# A nanobody at the acidic loop of a Parcubacteria ligase

The most distinctive feature of this site is a glutamate on an exposed loop of the target, with aspartates close by on both sides. The target is UDP-N-acetylmuramoyl-L-alanyl-D-glutamate-2,6-diaminopimelate ligase from the Parcubacteria group, an enzyme family that helps build bacterial cell walls; the sequence shown may be one domain of it.

Target sequence: MIKIVIVNNFQENRINQLIQRVFSKNFPTEILVTHINNLKNVILGNNNLYVIYNSDDDSINKIIKEIDCQKIDFGFNDEADFKVSDANITNDAINFKLNFKGNSVPIWLKNDSHTNNADEIYNFLSIICAGNLLGLNIIEISESLNG

The binder is a nanobody, numbered sequentially along the chain shown.

Starting design: QVQLQESGGGLVQAGGSLRLSCAASERTISRYSVGWFRQGPGKEREFAAAIRRRNGSTYYADSVKGRFTISRDNDKNTVYLQMNSLKPDDTAVYYCAAAKKVPSLEIGEEDAWDYWGQGTQVTVSS

In silico complex, binder last:
Amino acid sequence: MIKIVIVNNFQENRINQLIQRVFSKNFPTEILVTHINNLKNVILGNNNLYVIYNSDDDSINKIIKEIDCQKIDFGFNDEADFKVSDANITNDAINFKLNFKGNSVPIWLKNDSHTNNADEIYNFLSIICAGNLLGLNIIEISESLNG
Amino acid sequence: QVQLQESGGGLVQAGGSLRLSCAASERTISRYSVGWFRQGPGKEREFAAAIRRRNGSTYYADSVKGRFTISRDNDKNTVYLQMNSLKPDDTAVYYCAAAKKVPSLEIGEEDAWDYWGQGTQVTVSS
């Protein structure tokens, strides 16, 4: 049963790869990624879904505010539930501080994606946010993301 | 240092409607996320509704969902709480609260909100 919907308009294939990497063993059917334009159809009739989205993306912000759903966001902006700061991206690694619920956790991840480096931070955030809502701690999620 | 002033409270019969307003000093409402909390007789203050600064997302307590609507009008420097289908259980002092940064996971926590109004009384008679 779907419990979490990740909204992403451009990186769905990469996010699906990361979902399989991190969640296939323990949460094989609980997480879906979808385009913002499909969100209403995906959540229809399910009152217990969390919708996870990038609140730095104004095209998503414009639509998501009109949709009645439980919303959790991530991004660099100062109101994000899962907020990134101190990001550094090299050919080998992506590192940043993740801030949520008053905690600040340093994150180090391999940079093995074909995507734009900024996109990959958001892809990782999608997975970290989803995993934390499912009860995984950040360290477990980060280790699974690496490999 | 924002100061908040609620208005629009009063006495209304069950099934009726009221609209509460929250205005910010020096026309600064657009710089804040704004929430409404309420405290009924003999009860602890509880979250009712909020609207976030960054993207305008709205949040509602289960007890008011479908009946209350929060909205923002930056031109009038005001946040509104439209309360429809009022019940006697909605009787409370309603407080407007503001903060520059409120994660949605903390939106129902009083400690997430920095500035508070004085409150306006809403009384719903049976």

The glutamate is the target's E79. Around it lie D73, D78 and D81, then the lysines K65, K71, K83 and K101, with I72 and F100 offering nonpolar surface. The binder meets this patch mainly through CDR2 and CDR3. Structures and binding effects here are all computed, and only experiments could confirm them.

Each design below changes the working design, meaning the best so far by prediction. A replacement is carried forward only when the prediction favors it.

## CDR3 along the acidic loop

Say we engineer P103→K into the binder's CDR3. Gain, loss, or no real change in binding?

Result: A loss, by prediction, so P103 stays. The proline only grazes the target's D81. A lysine brings a positive charge to an acidic neighborhood, which sounds favorable, but the model finds no reliable placement for this design. The contacts therefore leave the loss unexplained.

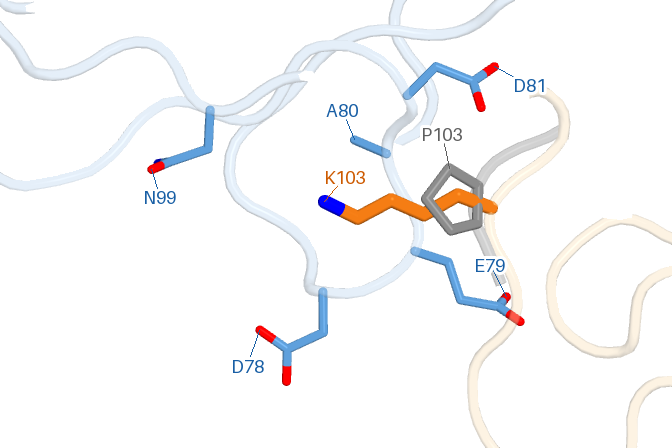
Close-up of P103→K beside the target's D78, E79, A80 and D81, with the old side chain in gray, the new one in orange and the target's residues in blue. Throughout, dashed lines are the polar contacts of just the one model drawn; the text follows the consensus of the predictions, so the two can differ.

How would you rate the paired replacements K100→E and L105→Y, both in CDR3, for the binder's binding?

Result: Harmful, most likely, and neither is kept. In the working design K100 lightly touches the target's E79, while L105 rests on I72. The modelled pose of the new pair is too uncertain to read. One plausible factor is that E100 puts a negative charge near E79, but the pair does not show which replacement matters.

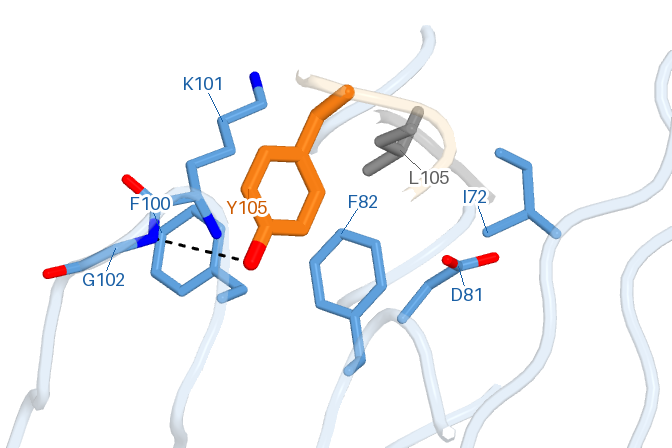
Close-up of L105→Y, with the target's I72, D81, F100 and K101.

## CDR2 around E79

How does R54→S, in CDR2, compare with the working design in its affinity for the target?

Result: It is predicted to outperform the reference, and S54 is carried forward. R54 forms a salt bridge with the target's D58 and packs against N77 and E79. S54 gives up the salt bridge but adds a side-chain hydrogen bond to E79, keeping its backbone hydrogen bond there. R53 loses its own backbone bond to E79. A small polar side chain may simply suit this spot better than a long charged one.

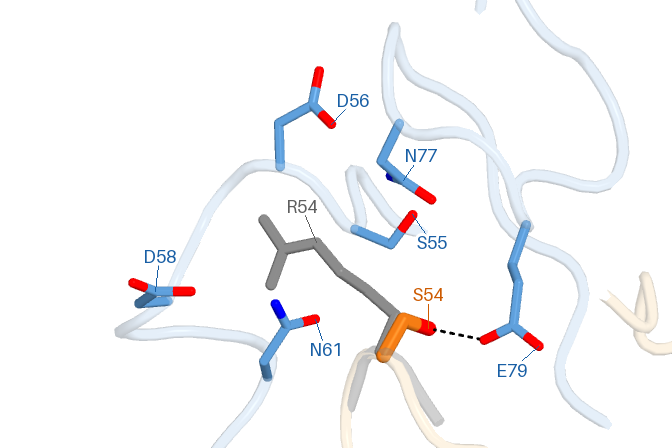
Close-up of R54→S, with the target's D58, N61, N77 and E79.

How does R52→Y, also in CDR2, change affinity for the target?

Result: It probably lowers it, and by a large margin, so R52 stays. This arginine forms salt bridges with the target's D73 and E79, and its side chain also hydrogen-bonds to the backbone of E79. Tyrosine can pack and hydrogen-bond but carries no positive charge, a likely reason for the drop. No dependable pose emerges for the new side chain.

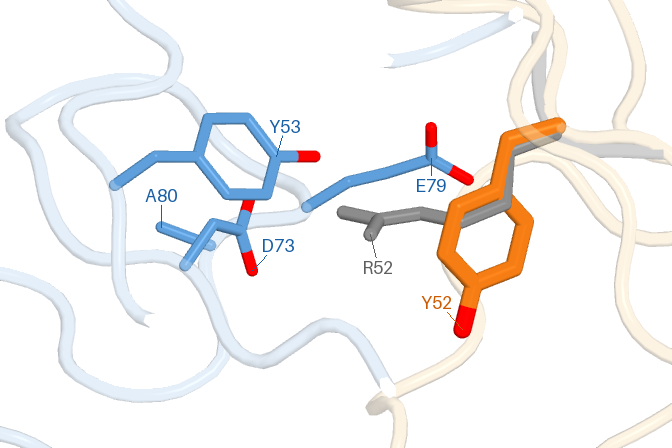
Close-up of R52→Y, laid onto the earlier design's pose, with the target's Y53, D73, E79 and A80.

Is R52→S, a much smaller replacement at the same position, predicted to improve on the working design?

Result: No, it is predicted to be a large step backward, and R52 remains. Serine is polar but short and uncharged, so it cannot replace the salt bridges to the target's D73 and E79. As with tyrosine, the missing positive charge is the likeliest explanation, though the model again cannot place the variant with confidence.

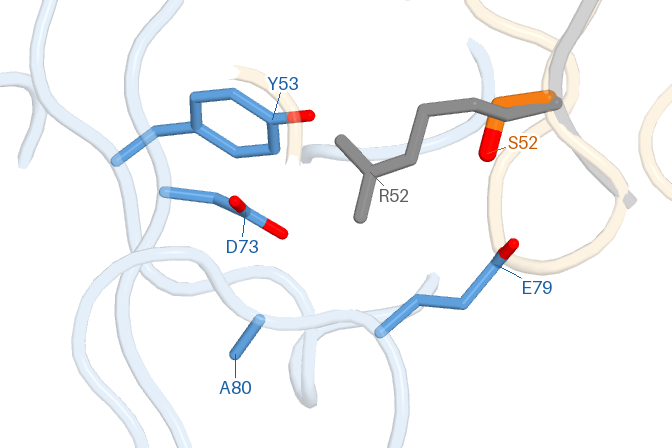
Close-up of R52→S, laid onto the earlier design's pose, with the target's Y53, D73, E79 and A80.

## The edges of the site

Say we engineer L105→F and E106→K together into CDR3. Gain, loss, or no real change?

Result: A predicted loss, and both replacements are dropped. L105 packs on the target's I72 and D81 and makes a backbone hydrogen bond to D81. F105 packs only on the target's K101. Residue 106 contributes little in either form. Elsewhere, R53 regains a backbone bond to E79, but N55 loses its hydrogen bond to N61 and P103 its packing on D81. The lost contacts may outweigh the gain; the pair cannot be separated.

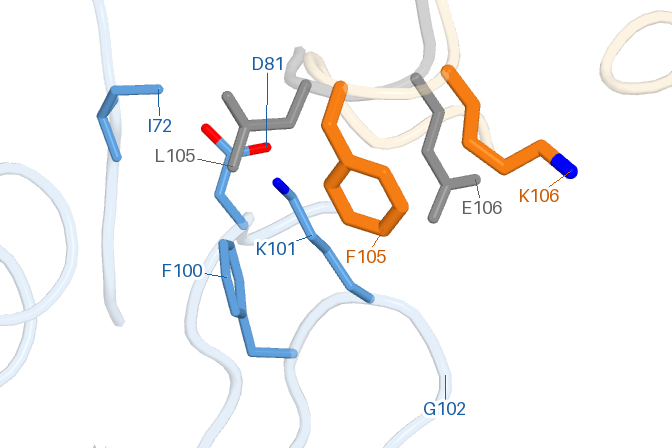
Close-up of L105→F and E106→K, with the target's I72, D81, F100 and K101.

How would you rate S54→R with S57→T, both in CDR2, for the binder's binding?

Result: Harmful, most likely, so both serines stay. S54 hydrogen-bonds to the target's E79 through side chain and backbone. R54 keeps only the backbone bond and packs on N77 instead, this time without a salt bridge to D58. T57 packs on K71, where S57 has only light contacts. The loss of side-chain bonding to E79 may count for more than that extra packing, though the two changes are not tested apart.

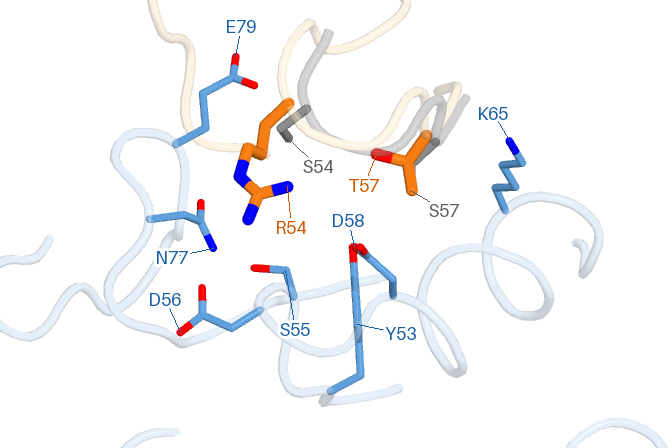
Close-up of S54→R and S57→T, with the target's D58, K65, N77 and E79.

How does a design with R52→F and S54→A, again in CDR2, compare with the working design in affinity?

Result: It falls far short of the reference in the prediction, and neither replacement is kept. R52 holds the target's D73 and E79 by charge, and S54 hydrogen-bonds to E79. Phenylalanine and alanine have nonpolar side chains that can do neither, which plausibly hurts beside so many acids. The pose is not trustworthy, and alanine's share of the loss is unknown.

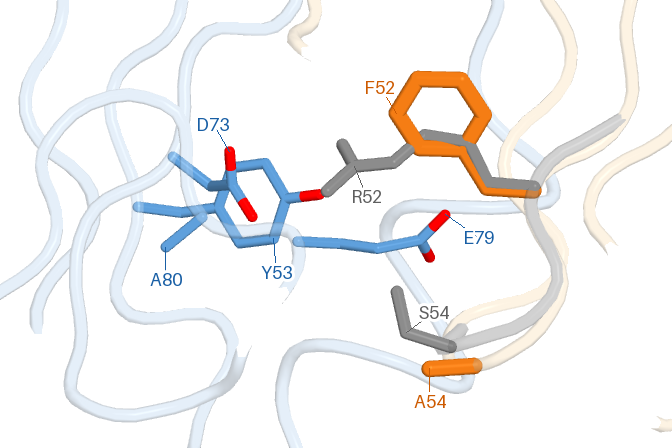
Close-up of R52→F and S54→A, laid onto the earlier design's pose, with the target's Y53, D73, E79 and A80.

How do S33→K, in CDR1, and Y59→D, in CDR2, together change affinity for the target?

Result: They probably lower it greatly, and the working design is unchanged. S33 hydrogen-bonds to the target's E79, while Y59 lightly touches K71. Each new charge is opposite to that of its target neighbor, so simple charge matching would not foretell this result. With no firm pose to examine, the cause stays open.

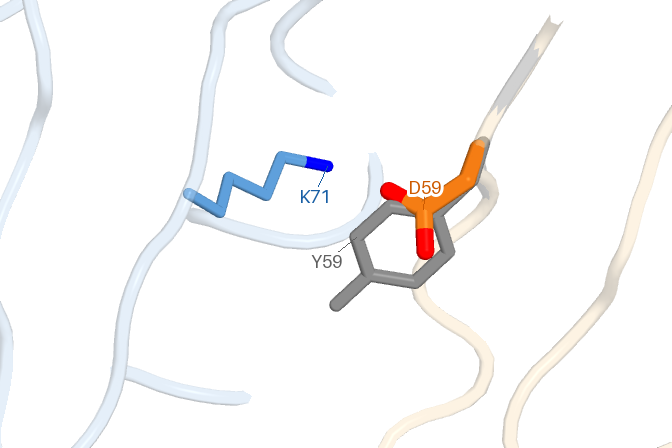
Close-up of Y59→D, laid onto the earlier design's pose, with the target's K71.

## CDR3 beside D81

Are V102→L and P103→K, neighbors in CDR3, predicted together to improve on the working design?

Result: Yes, an improvement by prediction, and both are carried forward. Residue 102 keeps its backbone hydrogen bond to the target's E79. K103 trades the proline's packing on D81 for a side-chain hydrogen bond to the backbone of A80, and R53 now packs on E79. A lysine's charge and reach plausibly suit this acidic loop. The same lysine lost when tried earlier without L102 and S54, so its setting may matter.

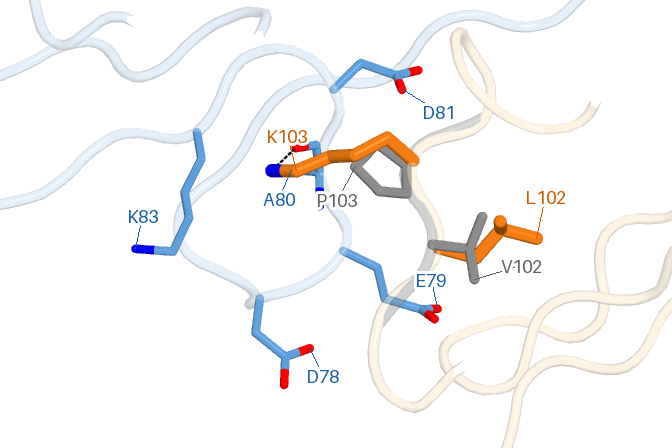
Close-up of V102→L and P103→K, with the target's D78, E79, A80 and D81.

Say we engineer S104→N into CDR3. Gain, loss, or no real change in binding?

Result: A large loss, according to the prediction, so S104 stays. The serine hydrogen-bonds to the target's D81 and to the backbone of K71. N104 keeps these bonds and adds one to D73, along with packing on D81, while N55 loses its bond to N61. The contact list alone does not account for so large a drop; asparagine's greater size may strain a tight fit.

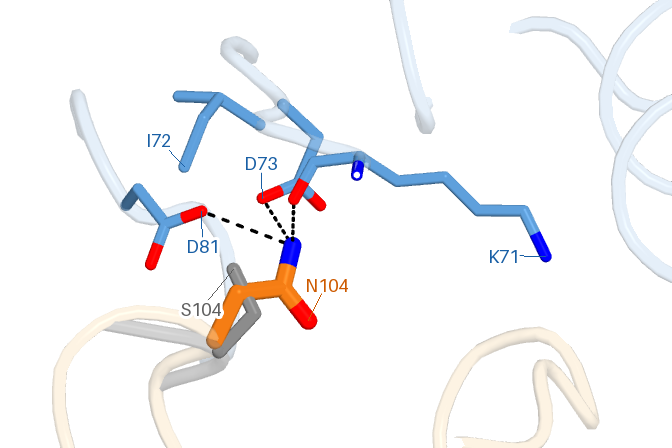
Close-up of S104→N, with the target's K71, I72, D73 and D81.

How would you rate S57→V, in CDR2, combined with L105→Y, in CDR3, for the binder's binding?

Result: Beneficial, most likely, and by a large margin; both are carried forward. V57 packs on the target's K65 and K71, which S57 only brushes. Y105 leaves I72 and loses a backbone bond to D81, but packs on D81, F100 and K101 and hydrogen-bonds to the backbone of K101. R52 exchanges its salt bridge with E79 for one with D81, K103 gains contacts with D78 and E79, and S104 loses its bond to K71. Tyrosine's mix of aromatic and polar character may suit this mixed surface, but the credit belongs to the pair.

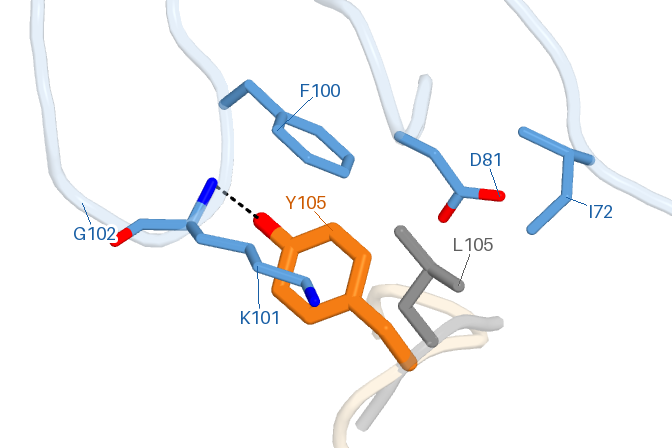
Close-up of L105→Y, with the target's I72, D81, F100 and K101.

## Where CDR2 and CDR3 share the target

How does a design with R53→K, in CDR2, and S104→T, in CDR3, compare with the working design in affinity?

Result: It falls far short of the reference in the prediction, and both originals stay. R53 forms a salt bridge with the target's D78 and packs on E79; S104 hydrogen-bonds to D81. Lysine keeps the positive charge, so charge alone is a poor explanation. Threonine's extra bulk may be a problem, as asparagine's may have been, but the pose is unclear and the pair hides the cause.

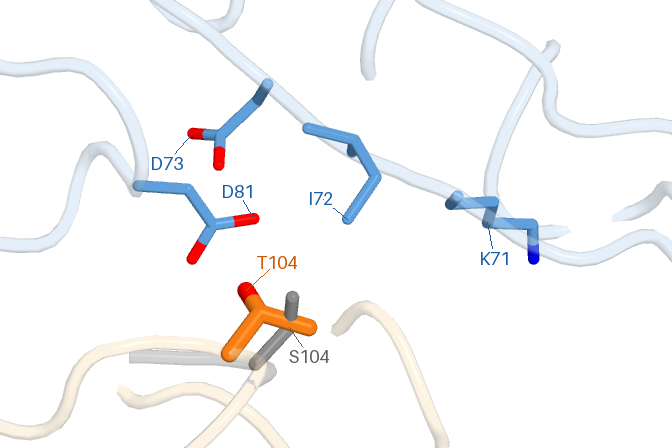
Close-up of S104→T, laid onto the earlier design's pose, with the target's K71, I72, D73 and D81.

How do G56→L and V57→T, side by side in CDR2, change affinity for the target?

Result: They probably lower it greatly, and the working design keeps G56 and V57. L56, like G56, makes only slight contact with the target's K65. T57 gains a hydrogen bond to Y53 but no longer packs on K65, and T58 picks up a bond to that lysine's backbone. Meanwhile R53 loses its salt bridge with D78, and both R53 and S54 lose their packing on E79. Putting a bulky leucine in place of glycine may disturb the loop, though the pair leaves this unproven.

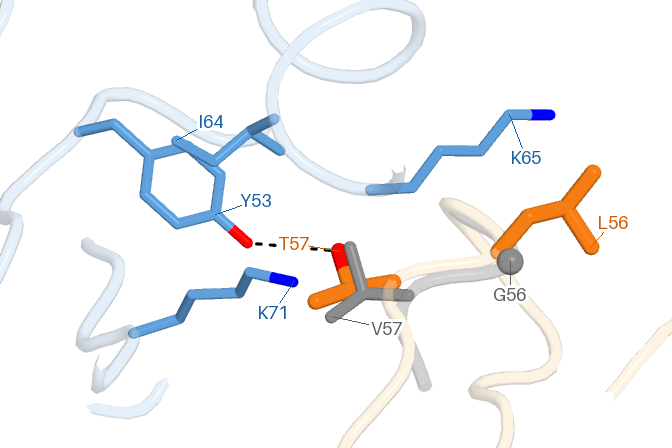
Close-up of G56→L and V57→T, with the target's Y53, I64, K65 and K71.

Are N55→F, in CDR2, and K101→R, in CDR3, predicted together to improve on the working design?

Result: No, they are predicted to be a large step backward, and neither is kept. N55 hydrogen-bonds to the target's Y53 and N61, and the binder's K101 packs on D78. Phenylalanine cannot make those side-chain hydrogen bonds, a likely contributor, whereas arginine preserves the positive charge. The model settles on no clear pose.

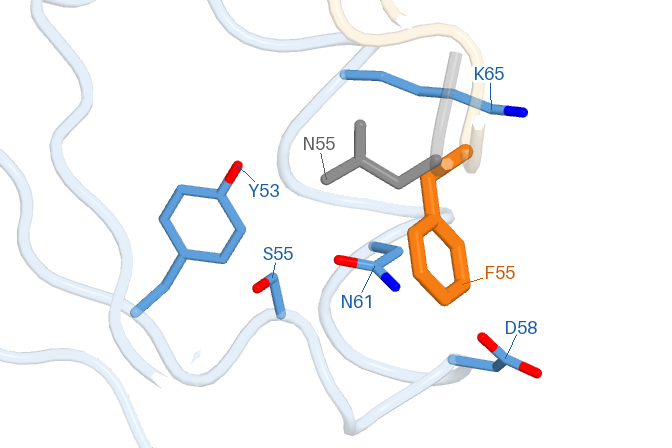
Close-up of N55→F, laid onto the earlier design's pose, with the target's Y53, D58, N61 and K65.

Say we engineer R53→Y, in CDR2, and L102→D, in CDR3. Gain, loss, or no real change?

Result: A large predicted loss, and the working design stands. R53 pairs with the target's D78, and L102 makes a backbone hydrogen bond to E79. This design removes a positive charge and adds a negative one next to an acidic loop, which probably invites repulsion. Its pose is too uncertain to show the effect directly.

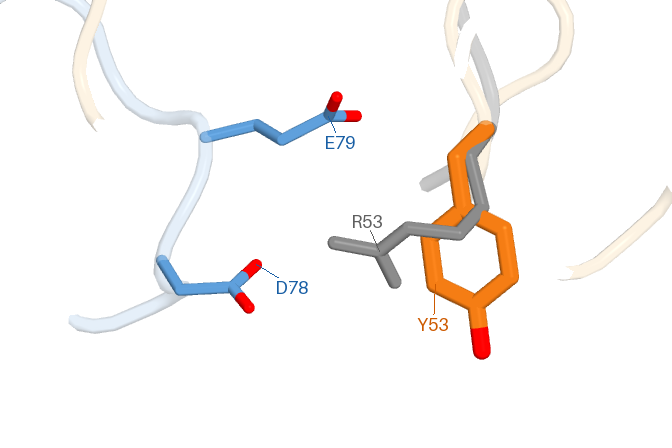
Close-up of R53→Y, laid onto the earlier design's pose, with the target's D78 and E79.

How would you rate N55→I, in CDR2, with Y105→D, in CDR3, for the binder's binding?

Result: Harmful, most likely, and strongly so; N55 and Y105 stay. Isoleucine cannot hydrogen-bond through its side chain to the target's Y53 and N61 as N55 does. Aspartate lacks the aromatic ring that Y105 rests on F100 and adds a negative charge near D81. Either loss could matter, and no credible pose separates them.

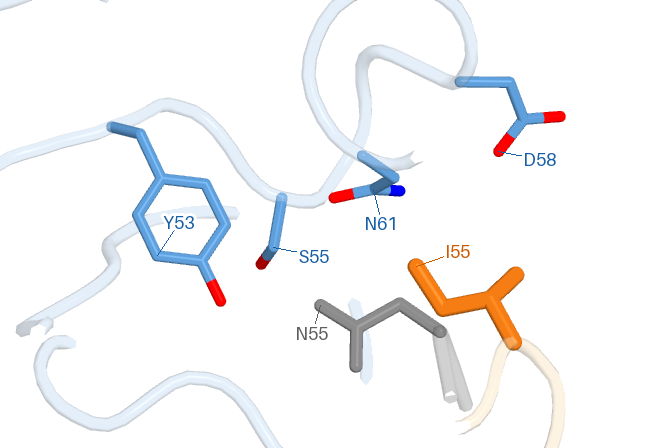
Close-up of N55→I, laid onto the earlier design's pose, with the target's Y53, S55, D58 and N61.

How does a design with N55→D and V57→S, both in CDR2, compare with the working design in affinity?

Result: It is predicted to fall far short of the reference, and neither replacement is carried forward. D55 still bonds to the target's Y53 and packs on N61, but loses the hydrogen bond to N61 and sits near D73, a like charge that probably repels it. S57 returns to light touches where V57 packs on K65 and K71, and R52 loses its salt bridge with D81. The shares of the two changes remain unknown.

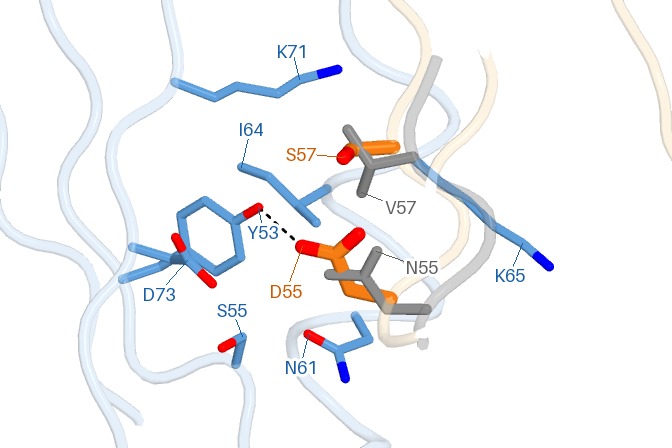
Close-up of N55→D and V57→S, with the target's Y53, N61, K65 and D73.

## The best design and what the target wants

The best design by prediction carries R54→S, S57→V, V102→L, P103→K and L105→Y, and is expected to bind far better than the start.

Final design: QVQLQESGGGLVQAGGSLRLSCAASERTISRYSVGWFRQGPGKEREFAAAIRRSNGVTYYADSVKGRFTISRDNDKNTVYLQMNSLKPDDTAVYYCAAAKKLKSYEIGEEDAWDYWGQGTQVTVSS

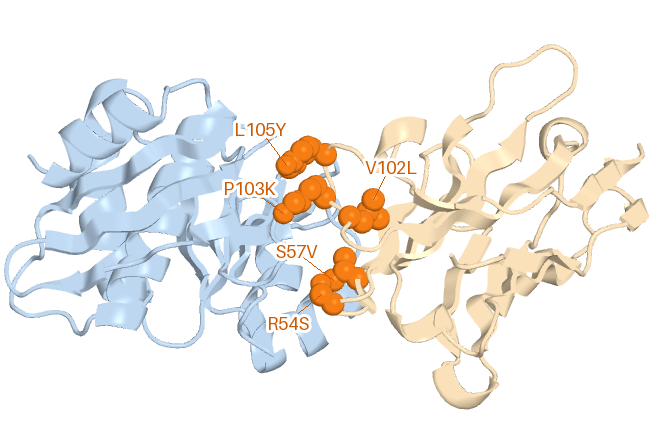
The whole final complex, with the target in pale blue, the binder in pale orange and the side chains that differ from the start as orange spheres.

The predictions favor a binder that answers the target's acids with well-placed positive charge. R52 is the clearest case: tyrosine and serine each lose heavily on their own, and phenylalanine loses in a pair. In the final model R52 bridges D73 and D81. R53, which pairs with D78, also looks worth keeping, though lysine and tyrosine were tried there only alongside other changes.

Beside E79, position 54 favors a small polar serine over arginine. N55 appears to need its amide side chain for Y53 and N61, since phenylalanine, isoleucine and aspartate all lose, each with a partner change. Position 104 favors serine: asparagine alone loses heavily, and threonine loses in a pair. S33 also bonds to E79 and is best left alone.

Other lessons rest on combinations. Valine at 57, against K65 and K71, and tyrosine at 105, against F100 and K101, arrive together, as do leucine at 102 and lysine at 103. Lysine at 103 and tyrosine at 105 each lose in an earlier setting, so they are best treated as dependent on their surroundings.

What to avoid, on these predictions, is losing the charge at 52 or enlarging the side chain at 104. Adding acids near the acidic loop also looks unwise, although every such change came with another. Matching charges is a useful guide here, but not a sufficient one.